Target, an integral membrane protein from Gracilibacillus (possibly only one domain of it): MQINQFIKQNREDWERLETLITQLQKKKSYAVIEEFQHTYQKVARQLSYSQTYFPNDNVTNYLNEIVAKAHNVLYQSQQSSWKQAYHSFQLNL
Starting binder, a nanobody: DVQLQASGGGSVQAGGSLRLSCVASQNLFNALSTGWYRQVPGSQRERVALILSRVTFYAGSVEGRFTISRDNAKNSIYLQMNNLKPEDSAVYYCRAFSSNIYWGQGTQVTVSS

Modelled complex:
């Protein structure tokens, strides 16, 4: 797939992830977390594709950065749960 | 918090040109995406032009006529609009994303036939 096609097909997911990163920093609801995880996994697959076929392109740099920001948001929300994990823990995103 | 201030709108005859400017109150160096959107009363805000890192993207209706650019040294985003048509009349909003989404207040563009 050519890079302009790749961007056109997937850019709505990227904008949606930007929105969800912003929302999750303000308010943590189960609906927002579920949609965030779904969109994050989708964009992470798109990053993997981009790393394979466009490894040195600016789009891959963008995807690396947005996925890293999304990961940091998830990791920070889960850090308090680490200290509760020694009693059997269900990961809740 | 980043504040975006849009300017450069106005009235112009069809076929004319305008250049919109959007100045950030803080450094945009870390912004992952920047763009221009427009809205006609009663409609949803639509994407006009987008910069993802260094890759530009345009709505089909403006491709070839509009050019988005970004000047990090001036903390500014621009939209050069050429060969304007009455259907380009709208309030134009700039947008930036870094840790959060930030919107400008909008600038009115009116194109008369």
């Amino acid at each position: 797939m050519q890079i302009n096609q790749f961007i056109k097909q997937n850019r709505e997911d990227w904008e949606r992830l930007e929105t969800l990163i912003t929302q999750l920093q303000k308010k943590k609801s189960y609906a927002v977390i579920e949609e965030f995880q779904h969109t994050y996994q989708k964009v992470a697959r798109q990053l993997s594709y981009s790393q394979t076929y466009f490894p040195n392109d600016n789009v891959t740099n963008y995807l690396n950065e947005i996925v890293a920001k999304a990961h940091n948001v998830l990791y920070q929300s889960q850090q308090s749960s680490w200290k509760q994990a020694y009693h059997s823990f269900q990961l809740n995103l | 918090d980043v504040q975006l201030q849009a300017s450069g709108g106005g009235s112009v005859q069809a076929g004319g040109s305008l250049r919109l400017s959007c100045v950030a109150s803080q450094n945009l160096f870390n912004a992952l995406s920047t763009g221009w959107y427009r809205q006609v009363p009663g409609s949803q805000r639509e994407r006009v032009a987008l910069i993802l890192s260094r890759v530009t993207f345009y709505a089909g209706s403006v491709e070839g006529r509009f050019t988005i650019s970004r000047d990090n040294a001036k903390n500014s985003i621009y939209l050069q609009m050429n060969n304007l048509k009455p259907e380009d009349s709208a309030v134009y909003y700039c947008r930036a994303f870094s840790s959060n989404i930030y919107w400008g207040q909008g600038t009115q563009v009116t194109v008369s036939s």

The site on the target is almost entirely helical, with Asp57 in a loop. It offers acidic residues (Glu15, Glu18, Glu65), basic ones (Arg11, Lys26, Lys69) and greasy or aromatic ones (Ile7, Trp14, Ile21, Val59, Tyr62, Ile66). The binder meets it with all three CDR loops and some framework: Arg47, for example, forms a salt bridge with target Glu15. Residues are numbered sequentially along each chain. The structures and the verdicts below are all computed, not measured, so whether any of these designs really binds is unknown. Each mutant is compared with the parent, meaning the best design so far.

Problem: Ser33 sits in CDR1 of the binder and hydrogen-bonds to target Glu18. Ser33→Thr keeps the hydroxyl and adds a methyl group. Should Ser33→Thr be avoided?

Solution: Yes, predicted binding drops, and the parent stays as it is. The model no longer places residue 33 reliably against the target, so the bond to Glu18 can't be counted on. Perhaps there is little room here for even one extra methyl.

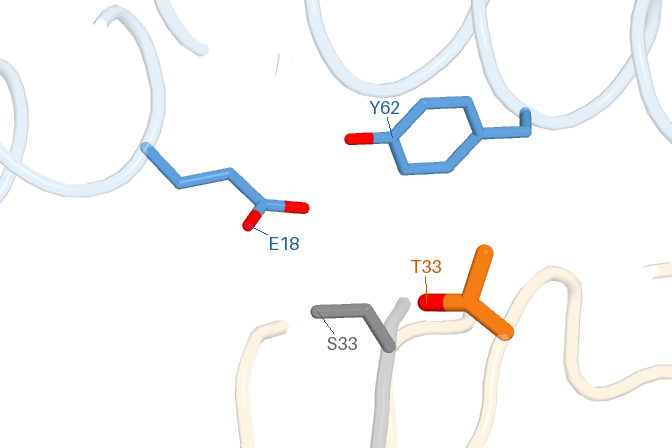
Ser33→Thr in close-up, with the old side chain gray, the new one orange, and target residues Glu18 and Tyr62 blue. Each close-up shows one of several predicted models, with close polar atoms joined by dashes; the text goes by what most predictions agree on, which may be fewer bonds.

Problem: Ser53, in CDR2, packs against target Asn58. Ser53→Ala removes the hydroxyl and leaves a small, nonpolar side chain. Does this mutation render the binder less effective at binding the target?

Solution: No, it is predicted to be more effective, and Ala53 enters the parent. Ala53 now packs on Val59 and Tyr62. A likely reason is that a small greasy side chain suits these neighbors better than a polar one. Contacts shift elsewhere too: binder Asn100 gains a hydrogen bond to Gln25, while Tyr37 loses its own to Glu15.

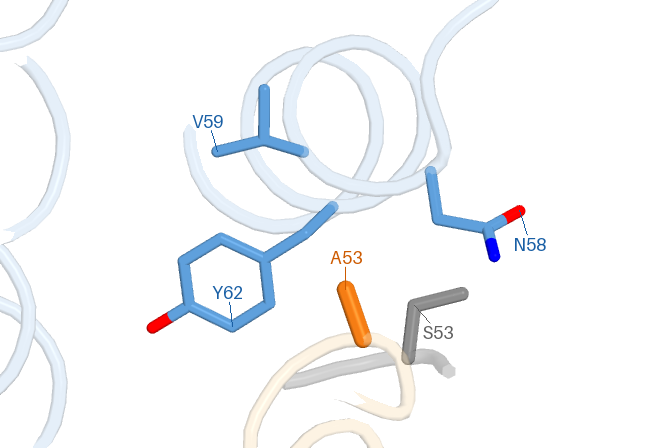
Ser53→Ala in close-up, with target residues Asn58, Val59 and Tyr62.

Problem: Val55 is also in CDR2, and in the current parent it has no steady contact with the target. Val55→Tyr brings in a large aromatic ring with a hydroxyl. Does the Val55→Tyr variant retain less predicted affinity for the target than the parent?

Solution: No, it is predicted to hold more, and Tyr55 is carried forward. The new side chain packs on Ile7 and Asp57 and hydrogen-bonds to Asp57. Tyrosine probably suits this spot because it is both large enough to pack and polar enough to bond. Binder Leu50 loses its packing on Glu15 in the same model.

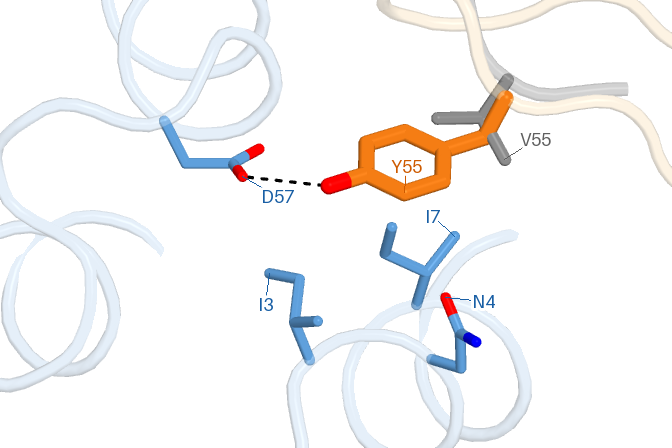
Val55→Tyr in close-up, with target residues Ile3, Asn4, Ile7 and Asp57.

Problem: Arg95, in CDR3, forms a salt bridge with target Glu18. Arg95→Tyr swaps the positive charge for a neutral aromatic ring. Should Arg95→Tyr be avoided?

Solution: Yes, binding is expected to drop, and Arg95 stays. Tyr95 makes only slight contact with Glu18, although Leu50 regains its packing on Glu15. The likely cost is the lost charge pairing, which a neutral ring can't replace beside an acidic residue.

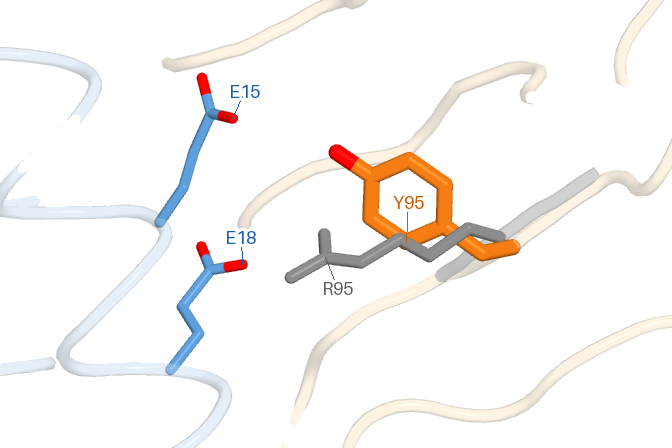
Arg95→Tyr in close-up, with target residues Glu15 and Glu18.

Problem: Arg54, in CDR2 between Ala53 and Tyr55, packs on target Asn58. Arg54→Gly removes the whole side chain, charge included. Does this mutation render the binder less effective at binding the target?

Solution: No, the prediction is that it becomes more effective, and Gly54 joins the parent. Residue 54 now has no steady contact with the target, so the contacts don't explain the gain. They do suggest that the arginine's packing on Asn58 is dispensable.

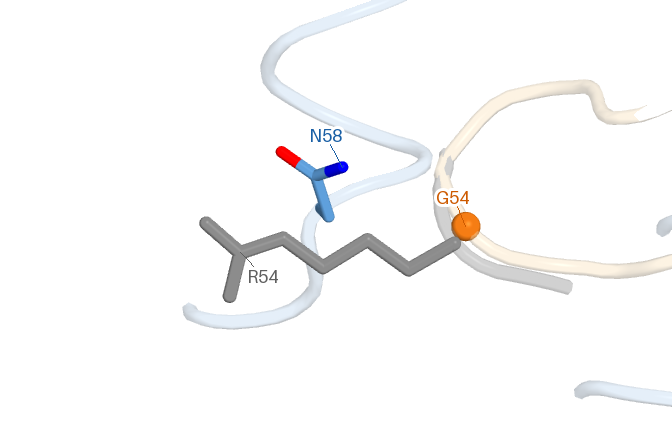
Arg54→Gly in close-up, with target residue Asn58.

Problem: Ser99, in CDR3, hydrogen-bonds to target Gln25 through its backbone, not its side chain. Ser99→Leu replaces a small polar side chain with a bulky greasy one. Does the Ser99→Leu variant retain less predicted affinity than the parent?

Solution: Yes, it is predicted to retain less, and Ser99 is kept. The backbone bond to Gln25 is still there, so the listed contacts don't account for the loss. The bulk or greasiness of leucine may be unwelcome here, but that is only a guess.

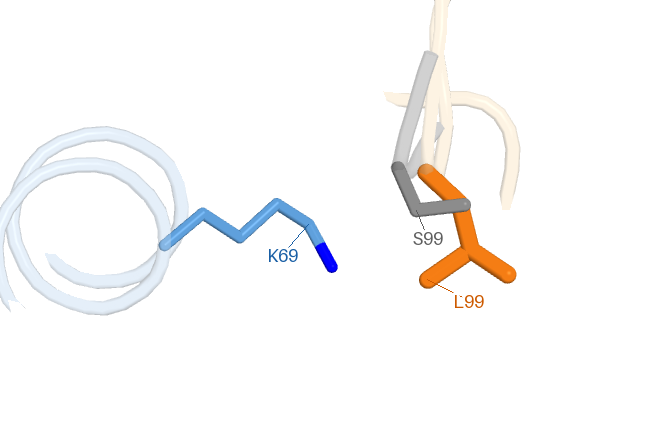
Ser99→Leu in close-up, with target residue Lys69.

Problem: Tyr55, now part of the parent, packs on target Ile7 and hydrogen-bonds to Asp57. Tyr55→Asn keeps a polar side chain but gives up the ring and much of the size. Should Tyr55→Asn be avoided?

Solution: Yes, predicted binding drops a long way, and Tyr55 stays. Asn55 only grazes Asn4 and Ile7, and the bond to Asp57 is gone. Polarity alone seems not to be enough; the shorter side chain probably can't do the ring's packing.

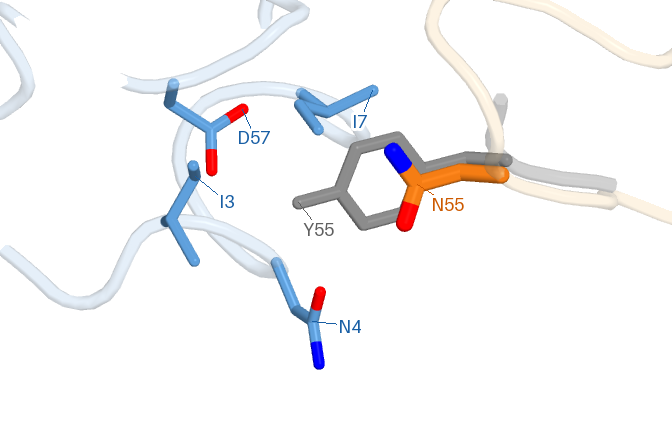
Tyr55→Asn in close-up, with target residues Ile3, Asn4, Ile7 and Asp57.

Problem: Leu50, in CDR2, packs on target Glu15. Leu50→Val trims the side chain slightly and keeps it greasy. Does this mutation render the binder less effective at binding the target?

Solution: No, it is predicted to be about equally effective; with no gain, the parent keeps Leu50. Val50 has no steady contact with the target. Losing the packing on Glu15 therefore appears to cost little, perhaps because a greasy side chain gains little from an acidic one.

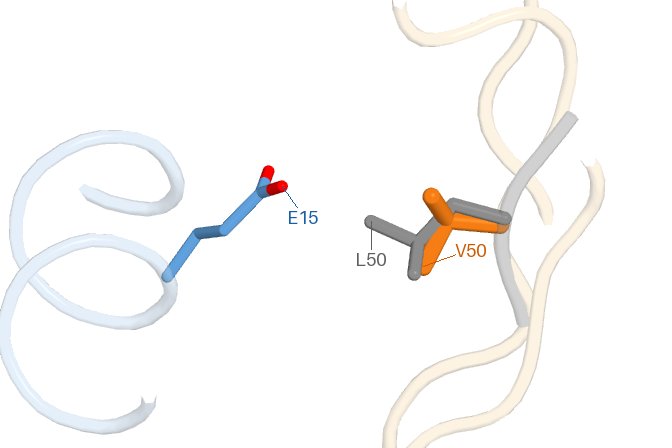
Leu50→Val in close-up, with target residue Glu15.

Problem: Tyr55 is tested again, still packing on Ile7 and hydrogen-bonded to Asp57. This time Tyr55→Leu keeps a fair-sized greasy side chain but drops the ring and the hydroxyl. Does the Tyr55→Leu variant retain less predicted affinity than the parent?

Solution: Yes, it is predicted to retain far less, and Tyr55 stays. Leu55 has only faint contact with Asn4 and Ile7. Leucine can't hydrogen-bond to Asp57 through its side chain, which probably contributes to the loss.

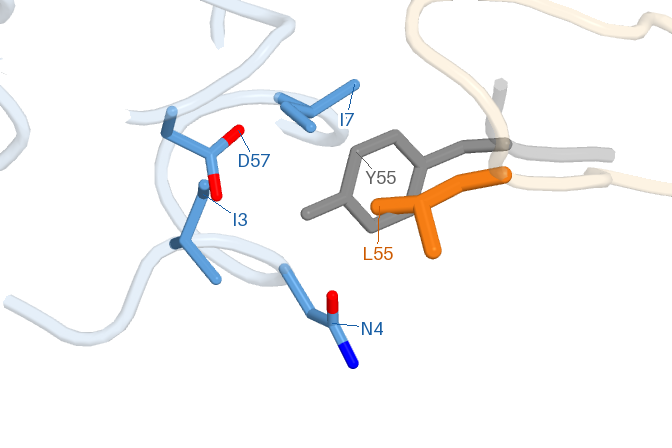
Tyr55→Leu in close-up, with target residues Ile3, Asn4, Ile7 and Asp57.

Problem: Phe97, in CDR3, packs on target Glu18, Ile21 and Ile66. Phe97→Val keeps the side chain greasy but makes it much smaller and removes the ring. Should Phe97→Val be avoided?

Solution: Yes, binding is predicted to drop sharply, and Phe97 stays. The model no longer settles on a dependable placement for residue 97. Valine is probably too small to fill the space that the phenylalanine ring occupies between these residues.

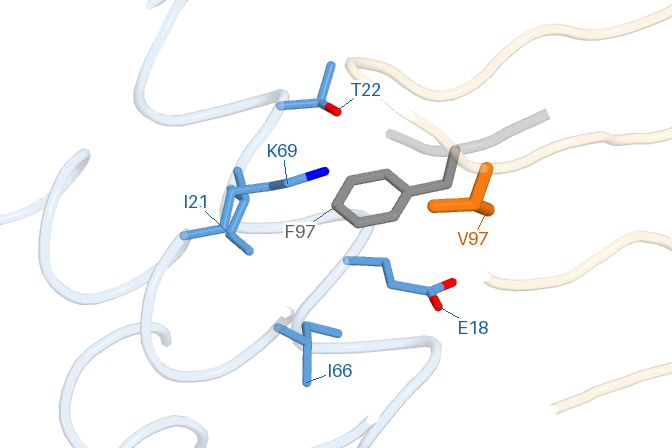
Phe97→Val in close-up, with target residues Glu18, Ile21, Thr22, Ile66 and Lys69.

Problem: Asn100, in CDR3, packs on target Thr22 and hydrogen-bonds to Gln25. Asn100→Arg puts in a longer, positively charged side chain. Does this mutation render the binder less effective at binding the target?

Solution: No, it is predicted to be more effective, and Arg100 enters the parent. The packing on Thr22 remains, but the bond to Gln25 is gone and the new positive charge lies near that of Lys26. On paper those changes look unfavorable, so the contacts don't explain the improvement.

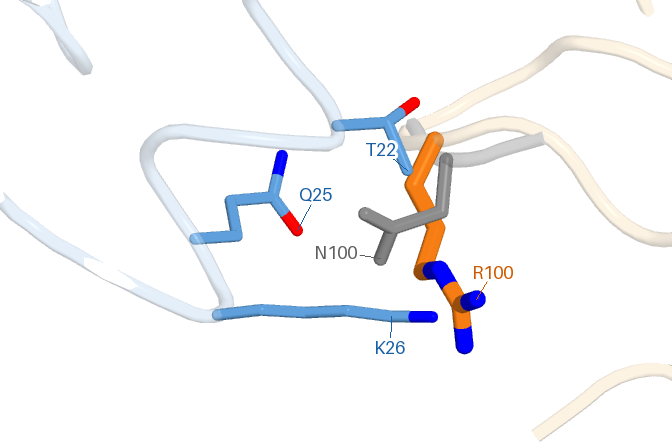
Asn100→Arg in close-up, with target residues Thr22, Gln25 and Lys26.

Problem: With Arg100 in the parent, Tyr55 packs on target Ile7 and Asp57 and still hydrogen-bonds to Asp57. Tyr55→Asn is tried again in this new background. Does the Tyr55→Asn variant retain less predicted affinity than the parent?

Solution: Yes, it is predicted to retain less, though the drop is not rated as severe as in the earlier background. Tyr55 stays. Asn55 makes only marginal contact with Ile7 and loses the bond to Asp57, which again suggests that a small polar side chain can't stand in for tyrosine.

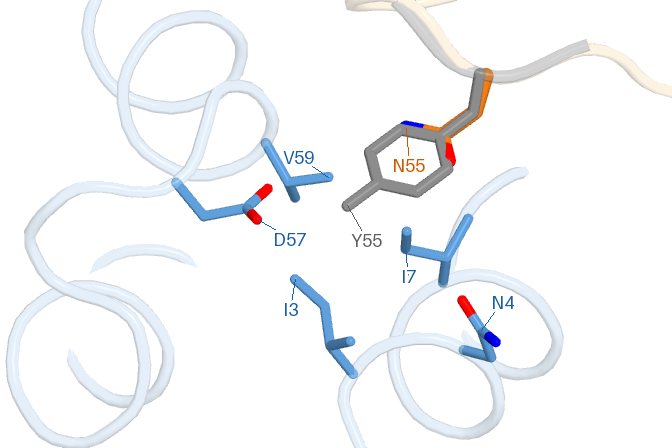
Tyr55→Asn, in the parent with Arg100, with target residues Ile3, Asn4, Ile7, Asp57 and Val59.

Problem: Ser99 still hydrogen-bonds to target Gln25 through its backbone. Ser99→Asn enlarges the side chain but keeps it polar. Should Ser99→Asn be avoided?

Solution: Not necessarily; the prediction is neutral, and the parent keeps Ser99. The backbone bond to Gln25 survives, as it did with leucine. Since asparagine is tolerated and leucine is not, a polar side chain may be the safer choice here.

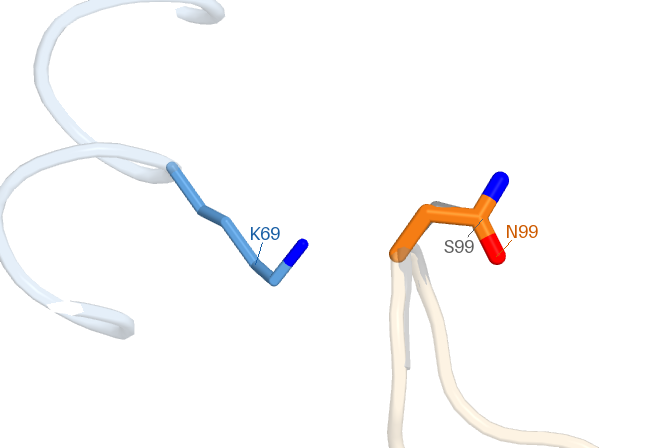
Ser99→Asn in close-up, with target residue Lys69.

Problem: Leu52, in CDR2, packs on target Trp14 and Tyr62. Leu52→Ile keeps the size and greasiness but moves the branch of the side chain. Does this mutation render the binder less effective at binding the target?

Solution: No, it is predicted to be about equally effective, and the parent is unchanged. Ile52 packs on the same two aromatic residues, which probably explains the tie. Nearby, Leu32 and Phe97 lose their packing on Ile66, and Ala53 trades Tyr62 for Asn58.

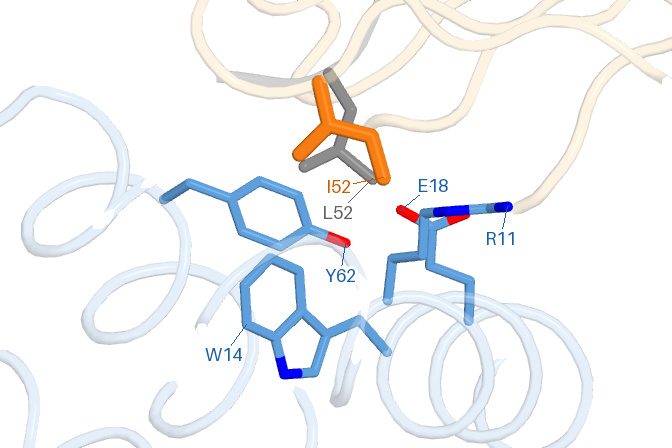
Leu52→Ile in close-up, with target residues Arg11, Trp14, Glu18 and Tyr62.

Problem: Tyr55→Leu also returns, now with Arg100 in the parent. Tyr55 packs on target Ile7 and Asp57 and hydrogen-bonds to Asp57. Does the Tyr55→Leu variant retain less predicted affinity than the parent?

Solution: Yes, it is predicted to retain far less, and Tyr55 stays. Leu55 has only slight contact with Ile7, and nothing replaces the bond to Asp57. Greasiness without a polar group appears inadequate in this background too.

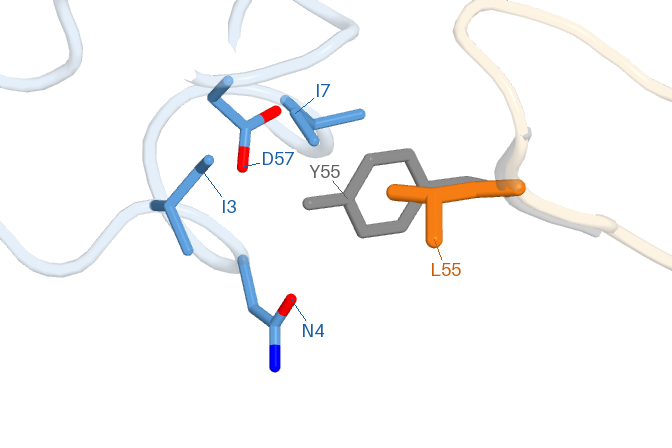
Tyr55→Leu, in the parent with Arg100, with target residues Ile3, Asn4, Ile7 and Asp57.

Problem: Leu50 packs on target Glu15. Leu50→Ala cuts the side chain back to a single methyl. Should Leu50→Ala be avoided?

Solution: Not necessarily; predicted binding is about the same, and Leu50 stays. Ala50 has little contact left with Glu15. Binder Arg47 gains a salt bridge with Glu12, while Leu32 and Phe97 lose their packing on Ile66. As with valine, a smaller side chain here seems to cost little.

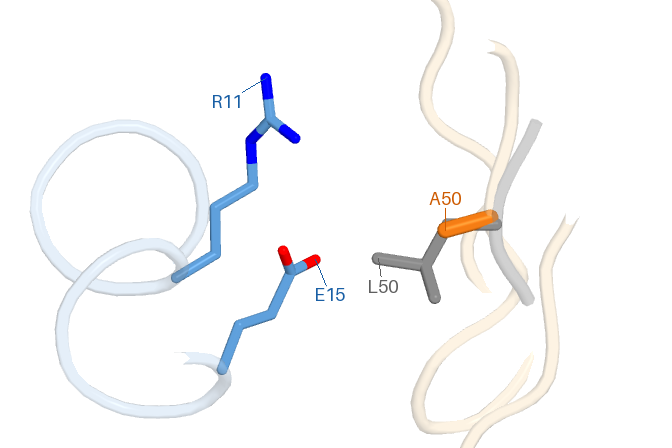
Leu50→Ala in close-up, with target residues Arg11 and Glu15.

Problem: Phe97 now packs on target Glu18, Ile21, Ile66 and Lys69. Phe97→Leu keeps a sizeable greasy side chain but removes the ring. Does this mutation render the binder less effective at binding the target?

Solution: Yes, it is predicted to be far less effective, and Phe97 stays. Residue 97 again has no reliable placement in the model. Leucine is greasy and larger than valine, so the aromatic ring itself probably matters.

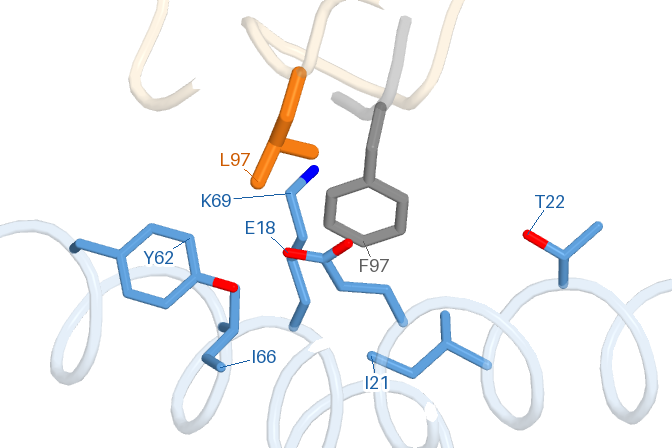
Phe97→Leu in close-up, with target residues Glu18, Ile21, Thr22, Tyr62, Ile66 and Lys69.

Problem: Phe57, at the far end of CDR2, packs on target Ile7 and Arg11. Phe57→Ile swaps the ring for a smaller, branched greasy side chain. Does the Phe57→Ile variant retain less predicted affinity than the parent?

Solution: No, it is predicted to retain about the same, and the parent keeps Phe57. Ile57 still packs on both Ile7 and Arg11, so a greasy side chain is probably enough here without a ring. Tyr55 also picks up packing on Ile3, while Phe97 loses Ile66.

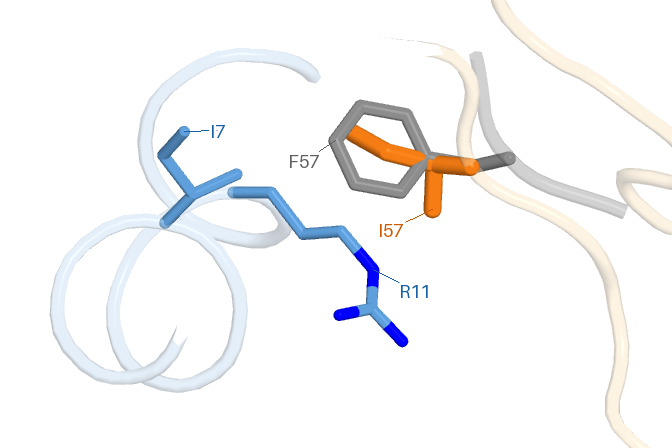
Phe57→Ile in close-up, with target residues Ile7 and Arg11.

Problem: Phe97 still packs on target Glu18, Ile21, Ile66 and Lys69. Phe97→Asn replaces the ring with a small polar side chain. Should Phe97→Asn be avoided?

Solution: Yes, binding is predicted to fall steeply, and Phe97 stays. The model gives Asn97 no dependable placement. A polar side chain is probably a poor partner for Ile21 and Ile66, and it lacks the ring's size as well.

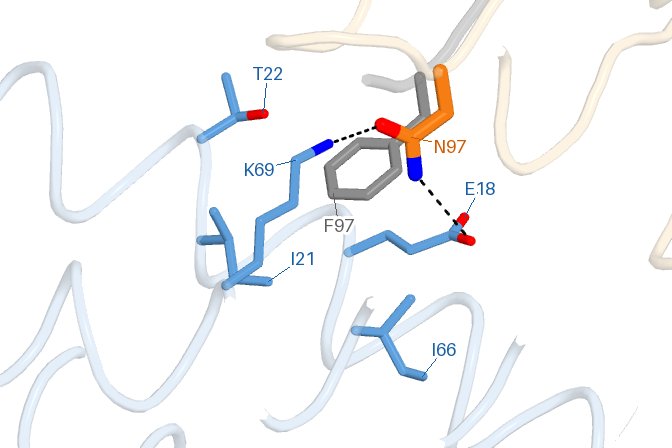
Phe97→Asn in close-up, with target residues Glu18, Ile21, Thr22, Ile66 and Lys69.

The last parent is the best design overall, predicted to be far better than the starting binder. It carries Ser53→Ala, Arg54→Gly, Val55→Tyr and Asn100→Arg: DVQLQASGGGSVQAGGSLRLSCVASQNLFNALSTGWYRQVPGSQRERVALILAGYTFYAGSVEGRFTISRDNAKNSIYLQMNNLKPEDSAVYYCRAFSSRIYWGQGTQVTVSS

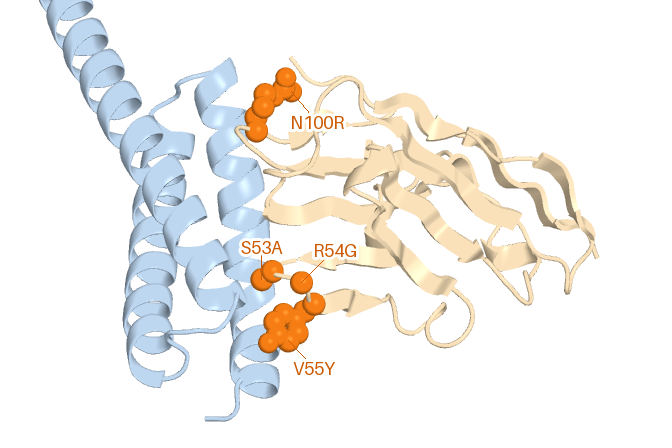
The whole final complex, with the target pale blue, the binder pale orange, and the side chains that differ from the start as orange spheres.

What does this target want from a binder? The predictions favor an aromatic anchor at position 97, set among Glu18, Ile21, Ile66 and Lys69: valine, leucine and asparagine all fail badly there. At position 55 they favor tyrosine, which packs on Ile7 and bonds to Asp57; valine, asparagine and leucine all fare worse. Two positions face Glu18. Arginine at 95 is favored for its charge, and serine at 33 for its hydrogen bond, though each rests on a single substitution.

Position 53 favors a small nonpolar side chain near Val59 and Tyr62. Glycine at 54 and arginine at 100 are also favored, for reasons the contacts don't reveal. Position 52 accepts leucine or isoleucine against Trp14 and Tyr62, and position 57 accepts phenylalanine or isoleucine against Ile7 and Arg11. Position 50 tolerates trimming. At 99, serine or asparagine is predicted to be safer than leucine. Above all, the predictions advise against shrinking the ring at 97, stripping tyrosine from 55, or giving up the positive charge that faces Glu18.